# An antibody Fv against the acidic surface of E9imm peptide

How does a binder grip a surface crowded with negative charge? The site on E9imm peptide, from Actinomycetes, mixes aspartates and a glutamate with a few nonpolar side chains, spread over helices and loops. Burying a carboxylate strips away water, so a binder must offer something in return.

Target sequence: MLDITRAELIELVRRVMAADEDTDTYLQLLDTRTPHPAIADLIFHPPIELRDASAEQIVDAALSYRPIVL

Starting Fv: VH: EVQLLESGGGLVQPGGSLRLSCAASGFTFSYQDMSWVRQAPGKGLEWVSAIYGNGGSTYYADSVKGRFTISRDNSKNTLYLQMNSLRAEDTAVYYCAKGYRPSYGFKFWGQGTLVTVSS VL: DIQMTQSPSSLSASVGDRVTITCRASQSIDYYLNWYQQKPGKAPKLLIYAADKLRSGVPSRFSGSGSGTDFTLTISSLQPEDFATYYCQQGYNNSYTFGQGTKVEIK

Structure prediction before any mutation:
Amino acid sequence: MLDITRAELIELVRRVMAADEDTDTYLQLLDTRTPHPAIADLIFHPPIELRDASAEQIVDAALSYRPIVL
Amino acid sequence: EVQLLESGGGLVQPGGSLRLSCAASGFTFSYQDMSWVRQAPGKGLEWVSAIYGNGGSTYYADSVKGRFTISRDNSKNTLYLQMNSLRAEDTAVYYCAKGYRPSYGFKFWGQGTLVTVSS
Amino acid sequence: DIQMTQSPSSLSASVGDRVTITCRASQSIDYYLNWYQQKPGKAPKLLIYAADKLRSGVPSRFSGSGSGTDFTLTISSLQPEDFATYYCQQGYNNSYTFGQGTKVEIK
Repeated sequence: MLDITRAELIELVRRVMAADEDTDTYLQLLDTRTPHPAIADLIFHPPIELRDASAEQIVDAALSYRPIVL
Repeated sequence: EVQLLESGGGLVQPGGSLRLSCAASGFTFSYQDMSWVRQAPGKGLEWVSAIYGNGGSTYYADSVKGRFTISRDNSKNTLYLQMNSLRAEDTAVYYCAKGYRPSYGFKFWGQGTLVTVSS
Repeated sequence: DIQMTQSPSSLSASVGDRVTITCRASQSIDYYLNWYQQKPGKAPKLLIYAADKLRSGVPSRFSGSGSGTDFTLTISSLQPEDFATYYCQQGYNNSYTFGQGTKVEIK
């Protein structure tokens, strides 16, 4: 995993959340730098426990994600 | 660049069925919610249906619930609208549309495909 | 579905006039209100998102205001190219309903 700070991830999420701009590169970066399988869904359609979550809370959820191993 | 291209419109009798497609390119399709929006000739815009990027959740206007089904195939970058039990009031140009963030409106629109429901 | 009601349905104005269009939601939509311009034969163009945020490349004579249920689009000095129909649209929930439209005609 490439070296990226929590603060940098938070800024990427803030950009995705804030403006009508092309955020595809930011989402790709978030997708590759966190274990979460669906980062766009987490940001745009968060589960109820993350409703109104800050960018910090979204990043921490993305970083702490644990896939179900079968 | 973002491109959206609708197809599958045509003339159909009341009670008939039609499937629309929207071919998408220039962005990561699975990141983006997609919507269908229609406009009857000389009338205003009507949102028809939306689908989540990869979540499978779907939403419909009351006017089409139970008759229309939105779907997507992310491996083919294609959005679909299956329209059943068509009525004269479904006659419209149908657009596929998206924005960068779902709640902030639709920045990108296709050229539209005409559906005519007439005896 | 959240109902969106625009007023007026149409208006006529002269170049240079200040034009105001209102949009009312049937329930609170917070600030999730978008404005579009549509010219005949063209797809709609997004002007304003999140009630008051101007899309890049849209002239600064366009502005939006409001929150909750009542929203306003203002054109501070109407230009000949502003002849169009304007739509509001809510982005609050997953049923992105439009207003019925306001046709702006230039005298």

All structures and binding outcomes here are computed, and none is measured in a laboratory. Numbering runs sequentially along each chain, with binder residues marked VH or VL. Each candidate is built on and compared with the reference, the best design so far.

## CDR-H1 and its partners

What follows from VH F27Y/Y31E?

Prediction: A large loss, with no reliable pose. In the reference, VH F27 only grazes target D24, while VH Y31 lies against target L27, Q28 and A40 and hydrogen-bonds to target D31. Glutamate removes that ring and brings negative charge to an acidic patch, a plausible cause, although the added hydroxyl at VH 27 may contribute.

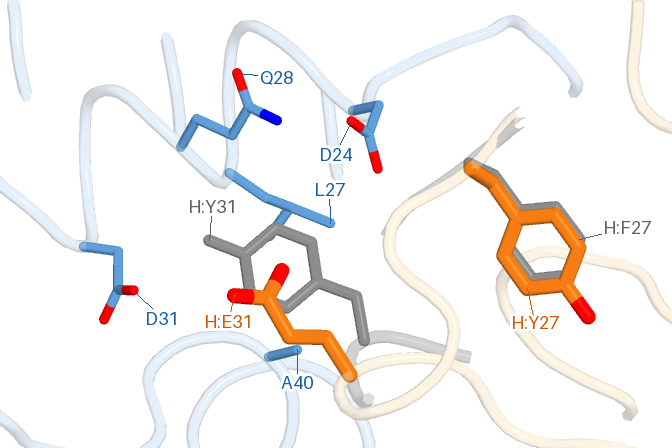
VH F27Y/Y31E laid onto the reference pose near target D24, L27 and D31, with old side chains gray, new ones orange and target residues blue. Dashes in these pictures mark polar contacts in a single prediction; the text goes by what most predictions agree on, which may be fewer bonds.

How does VH T28N with VL Y49D fare?

Prediction: It scores far below the reference and cannot be placed with confidence. VH T28 normally hydrogen-bonds to target D24 and Q28, and the framework residue VL Y49 rests on target D20. Asparagine changes the bonding geometry, while aspartate could repel target D20.

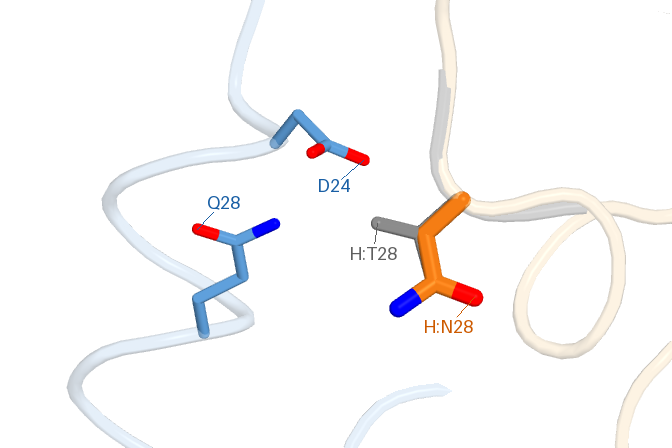
VH T28N laid onto the reference pose beside target D24 and Q28.

What does VH Q32H/N54S do?

Prediction: A gain, and this candidate becomes the reference. The old side chains only brush target L27 and D41. Now VH H32 hydrogen-bonds to target D24 and VH S54 to target D41, so both plausibly help by giving a carboxylate a partner. VH Y31 also settles against target D24, and VH Y52 against target D41. In exchange, VH D33 comes near the like-charged target D41, and the hydrogen bonds from VH T28 to target Q28 and VH Y52 to target H45 disappear.

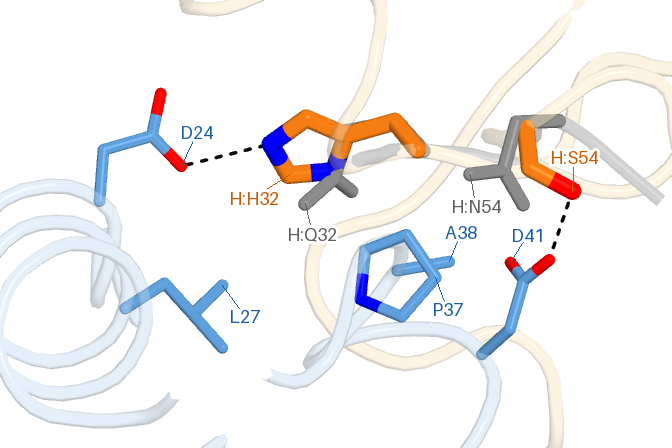
VH Q32H/N54S with target D24, L27 and D41.

What about VH Y31R with VL Y49L?

Prediction: The pair strongly destabilizes the complex, leaving no dependable pose. Arginine complements the site's charge but gives up the flat ring lying across target D24, L27, Q28, D31 and A40. Leucine removes the ring on target D20. Either change could be responsible.

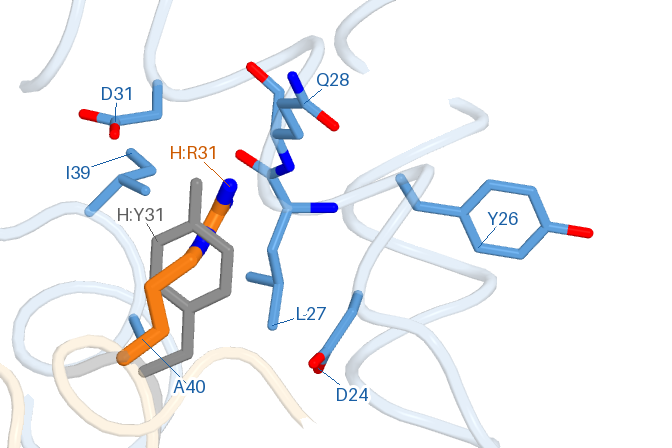
VH Y31R laid onto the reference pose among target D24, L27, Q28 and D31.

## CDR-H2 and CDR-H3

Where does VH Y52W/G53A lead?

Prediction: It stabilizes the complex, and both replacements pass into the reference. Tryptophan keeps the tyrosine's packing on target D41 and H45 and restores a hydrogen bond to target H45. Alanine retains the glycine's backbone bond to target D41. The broader ring may fit better and alanine may stiffen the loop, but their contributions are not separated.

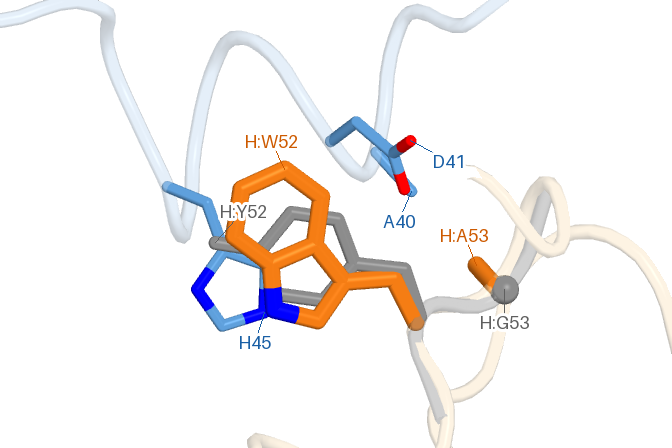
VH Y52W/G53A beside target A40, D41 and H45.

What is the effect of VH R101K/P102E?

Prediction: A large loss. VH R101 packs against target M17 and F44 and bonds to the target M17 backbone, whereas lysine keeps only the F44 contact. VH P102 sits on target F44 and H45, but glutamate merely skims target A18. VH Y100 also leaves target E21 and D22. New hydrogen bonds from VH Y100 and Y104 apparently cannot make up for the lost packing.

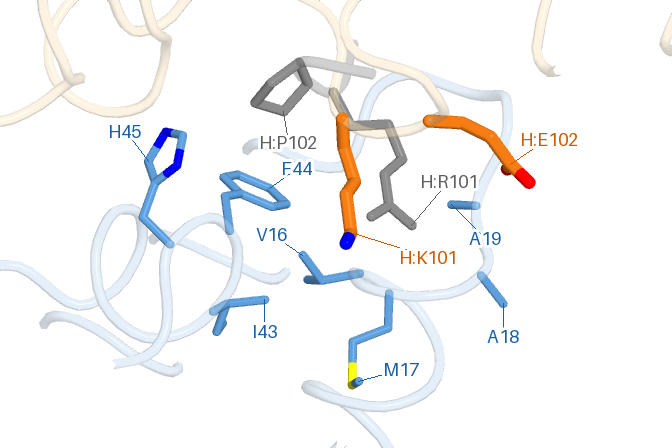
VH R101K/P102E near target M17, A18, F44 and H45.

How does VH W52R/S54N compare?

Prediction: It scores below the reference. Arginine forms a salt bridge with target D41 and still lies on target H45, though without the tryptophan's hydrogen bond. Asparagine loses the serine's bonds to target D41, and the VH A53 backbone bond goes too. The salt bridge seems a poor trade for this close network.

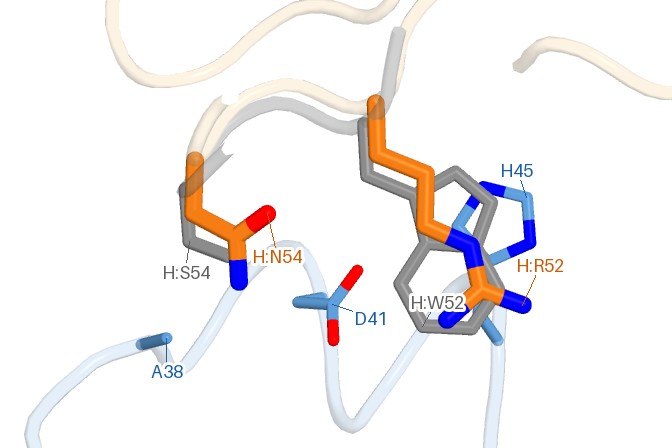
VH W52R/S54N with target A38, D41 and H45.

## Tyrosines at either side of the site

What happens with VH Y31D and VL N94H?

Prediction: The complex is destabilized. Aspartate still touches target L27, but it lacks the tyrosine's wider packing and hydrogen bond, and sits close to the like-charged target D24 and D31. VL 94 is barely in contact with target H45 before or after, so VH 31 is the likelier cause.

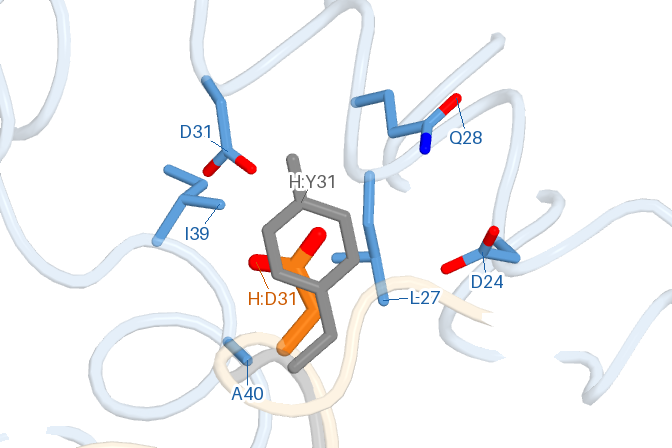
VH Y31D among target D24, L27, Q28 and D31.

And VH W52R/Y100N?

Prediction: A loss. Arginine packs on target D41 and H45, this time with neither a salt bridge nor a hydrogen bond. VH Y100 spans target D20, E21 and D22, while the smaller asparagine reaches only target E21. Both changes remove broad rings, which may explain the decline.

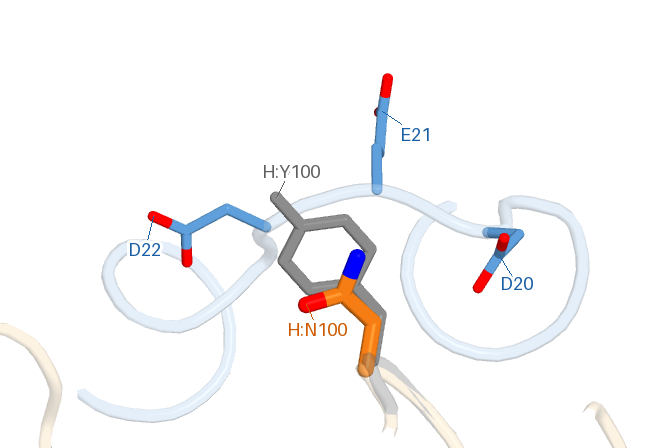
VH Y100N beside target D20, E21 and D22.

## Around target D41 and H45

What comes of VH D33Q/S54R?

Prediction: It scores far below the reference. Glutamine relieves the charge conflict with target D41 and keeps a hydrogen bond to target H45, but no longer packs there. Arginine loses the serine's side-chain bond to target D41, yet gains a salt bridge to target D31 and contacts with target P37 and A38. These contacts do not explain so large a drop.

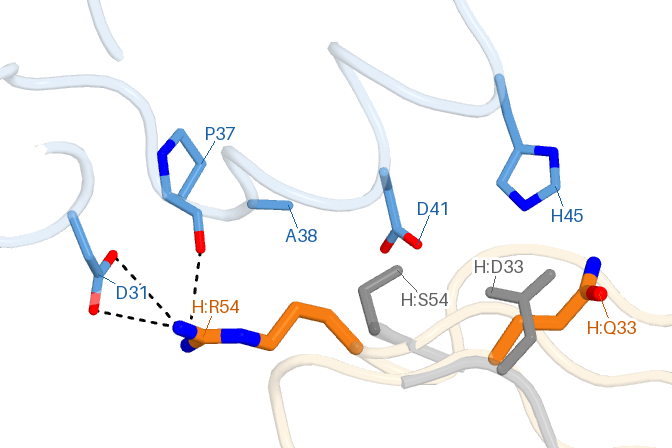
VH D33Q/S54R with target D31, P37, D41 and H45.

How does the complex respond to VH D33G/W52R?

Prediction: It is strongly destabilized. Glycine gives up the aspartate's hydrogen bond and packing with target H45. Arginine stays against target D41 and H45, bonding to the latter's backbone. The other candidates carrying VH W52R lose less, which suggests that VH D33 is useful despite its acidic neighbor.

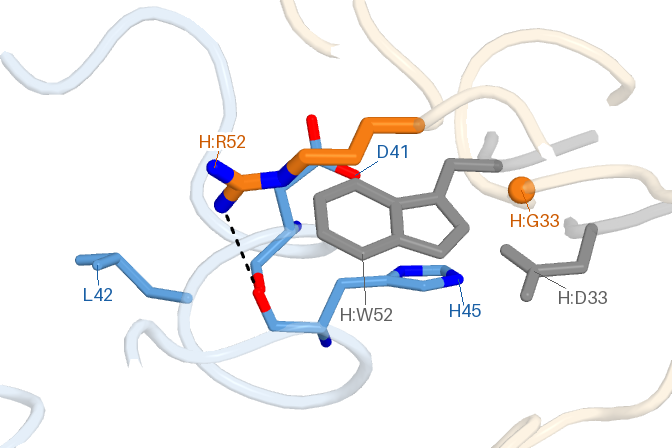
VH D33G/W52R near target D41 and H45.

What does VH W52Y with VL N94P bring?

Prediction: A loss. Tyrosine makes the same kinds of contact with target D41 and H45 as tryptophan, and proline loses only a faint touch on target H45. The contacts leave the result unexplained, though a smaller ring or an altered CDR-L3 shape could matter.

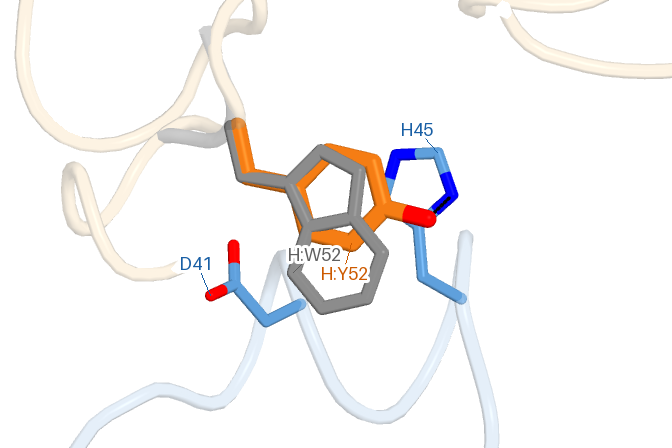
VH W52Y against target D41 and H45.

Where does VH D33H/Y100F stand?

Prediction: Far below the reference. Histidine hardly reaches target H45, which the aspartate holds by a hydrogen bond and packing. Phenylalanine covers target A19, D20 and E21, leaving target D22 to VH H32 and a new salt bridge from VH K98. The weakened hold on target H45 is a possible cause, but the missing tyrosine hydroxyl may also count.

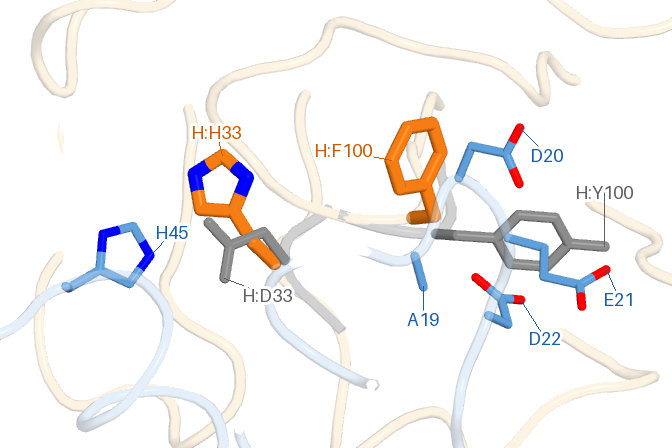
VH D33H/Y100F with target A19, D20, E21, D22 and H45.

## The loops facing target D24 and D41

What results from VH H32A/S54N?

Prediction: A large loss, with no convincing pose. Alanine cannot supply the histidine's hydrogen bond to target D24, and VH 54 returns to the asparagine that elsewhere only grazes target D41. Weakening both anchors together probably accounts for this.

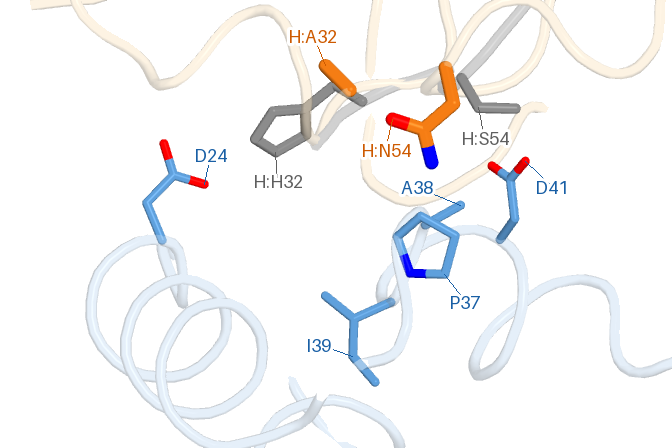
VH H32A/S54N laid onto the reference pose near target D24 and D41.

How does VH A53N/S54R perform?

Prediction: It strongly destabilizes the complex. Asparagine hydrogen-bonds to target D41 and arginine forms a salt bridge with it, but the backbone bonds from both positions vanish. VH D33 also stops packing on target H45. Larger side chains may keep this loop from approaching closely.

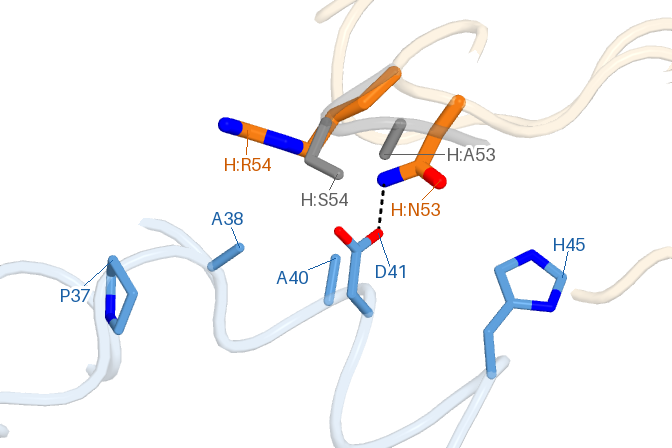
VH A53N/S54R around target D41 and H45.

What about VH F27P/A53D?

Prediction: It scores far below the reference, and its placement is uncertain. VH F27 scarcely meets target D24, so proline may act by distorting CDR-H1. Aspartate adds negative charge where the VH A53 backbone bonds to target D41, inviting repulsion.

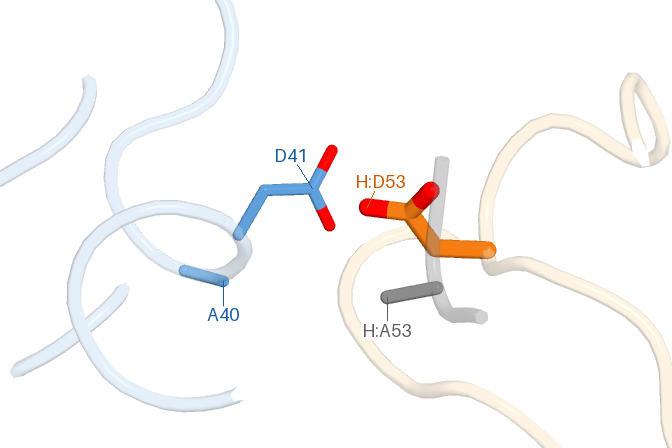
VH A53D laid onto the reference pose beside target A40 and D41.

What does VH Y31W/Y104F do?

Prediction: A large loss, without a trustworthy pose. VH Y104 only brushes target A19, so suspicion falls on VH 31. Tryptophan is bulkier than tyrosine and lacks its hydroxyl, so it may fit poorly along target D24, L27 and Q28 and miss the bond to target D31.

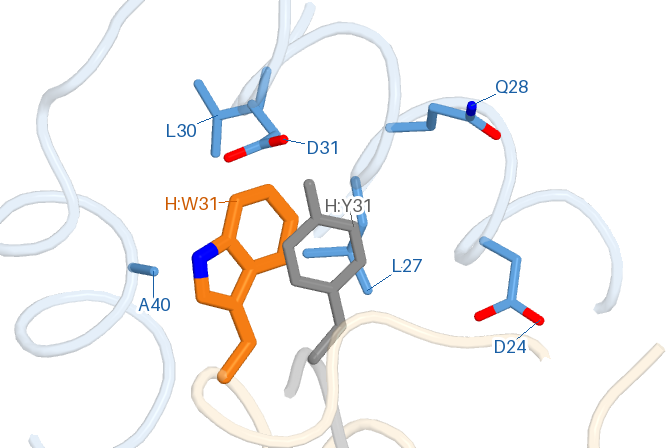
VH Y31W laid onto the reference pose among target D24, L27, Q28 and D31.

## The whole interface

The best design carries VH Q32H/Y52W/G53A/N54S. It scores far above the start, with moderate confidence in its predicted interface.

Final Fv: VH: EVQLLESGGGLVQPGGSLRLSCAASGFTFSYHDMSWVRQAPGKGLEWVSAIWASGGSTYYADSVKGRFTISRDNSKNTLYLQMNSLRAEDTAVYYCAKGYRPSYGFKFWGQGTLVTVSS VL: DIQMTQSPSSLSASVGDRVTITCRASQSIDYYLNWYQQKPGKAPKLLIYAADKLRSGVPSRFSGSGSGTDFTLTISSLQPEDFATYYCQQGYNNSYTFGQGTKVEIK

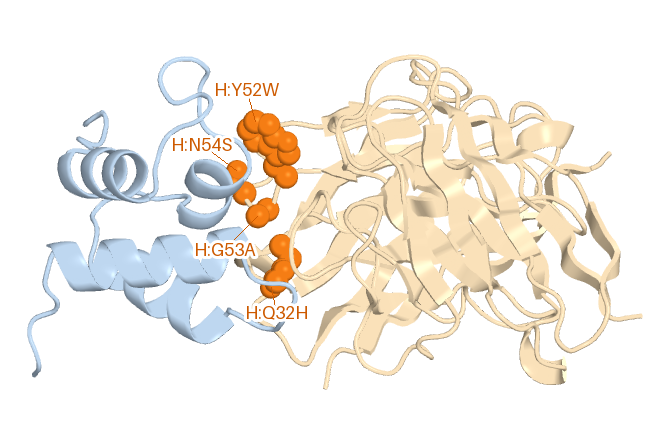
The final complex, with the target pale blue, the binder pale orange and side chains that differ from the start as orange spheres.

What does this target want from a binder? Because replacements come in pairs, preferences at single positions remain inferences. The predictions favor hydrogen-bond donors placed close to the carboxylates: VH T28 and H32 for target D24, and small VH A53 and S54, whose backbones can reach target D41.

They also favor broad rings: tyrosine at VH 31 along the helix bearing target L27, tryptophan at VH 52 over target D41 and H45, and tyrosines at VH 100 and VL 49 on the acidic loop around target D20. Aspartate at VH 33 holds target H45, while VH R101 and P102 cover the nonpolar patch of target M17 and F44.

The predictions argue against new acidic side chains, larger residues at VH 53 and 54, and trading a fitted ring or short hydrogen bond for arginine simply because the surface is negative.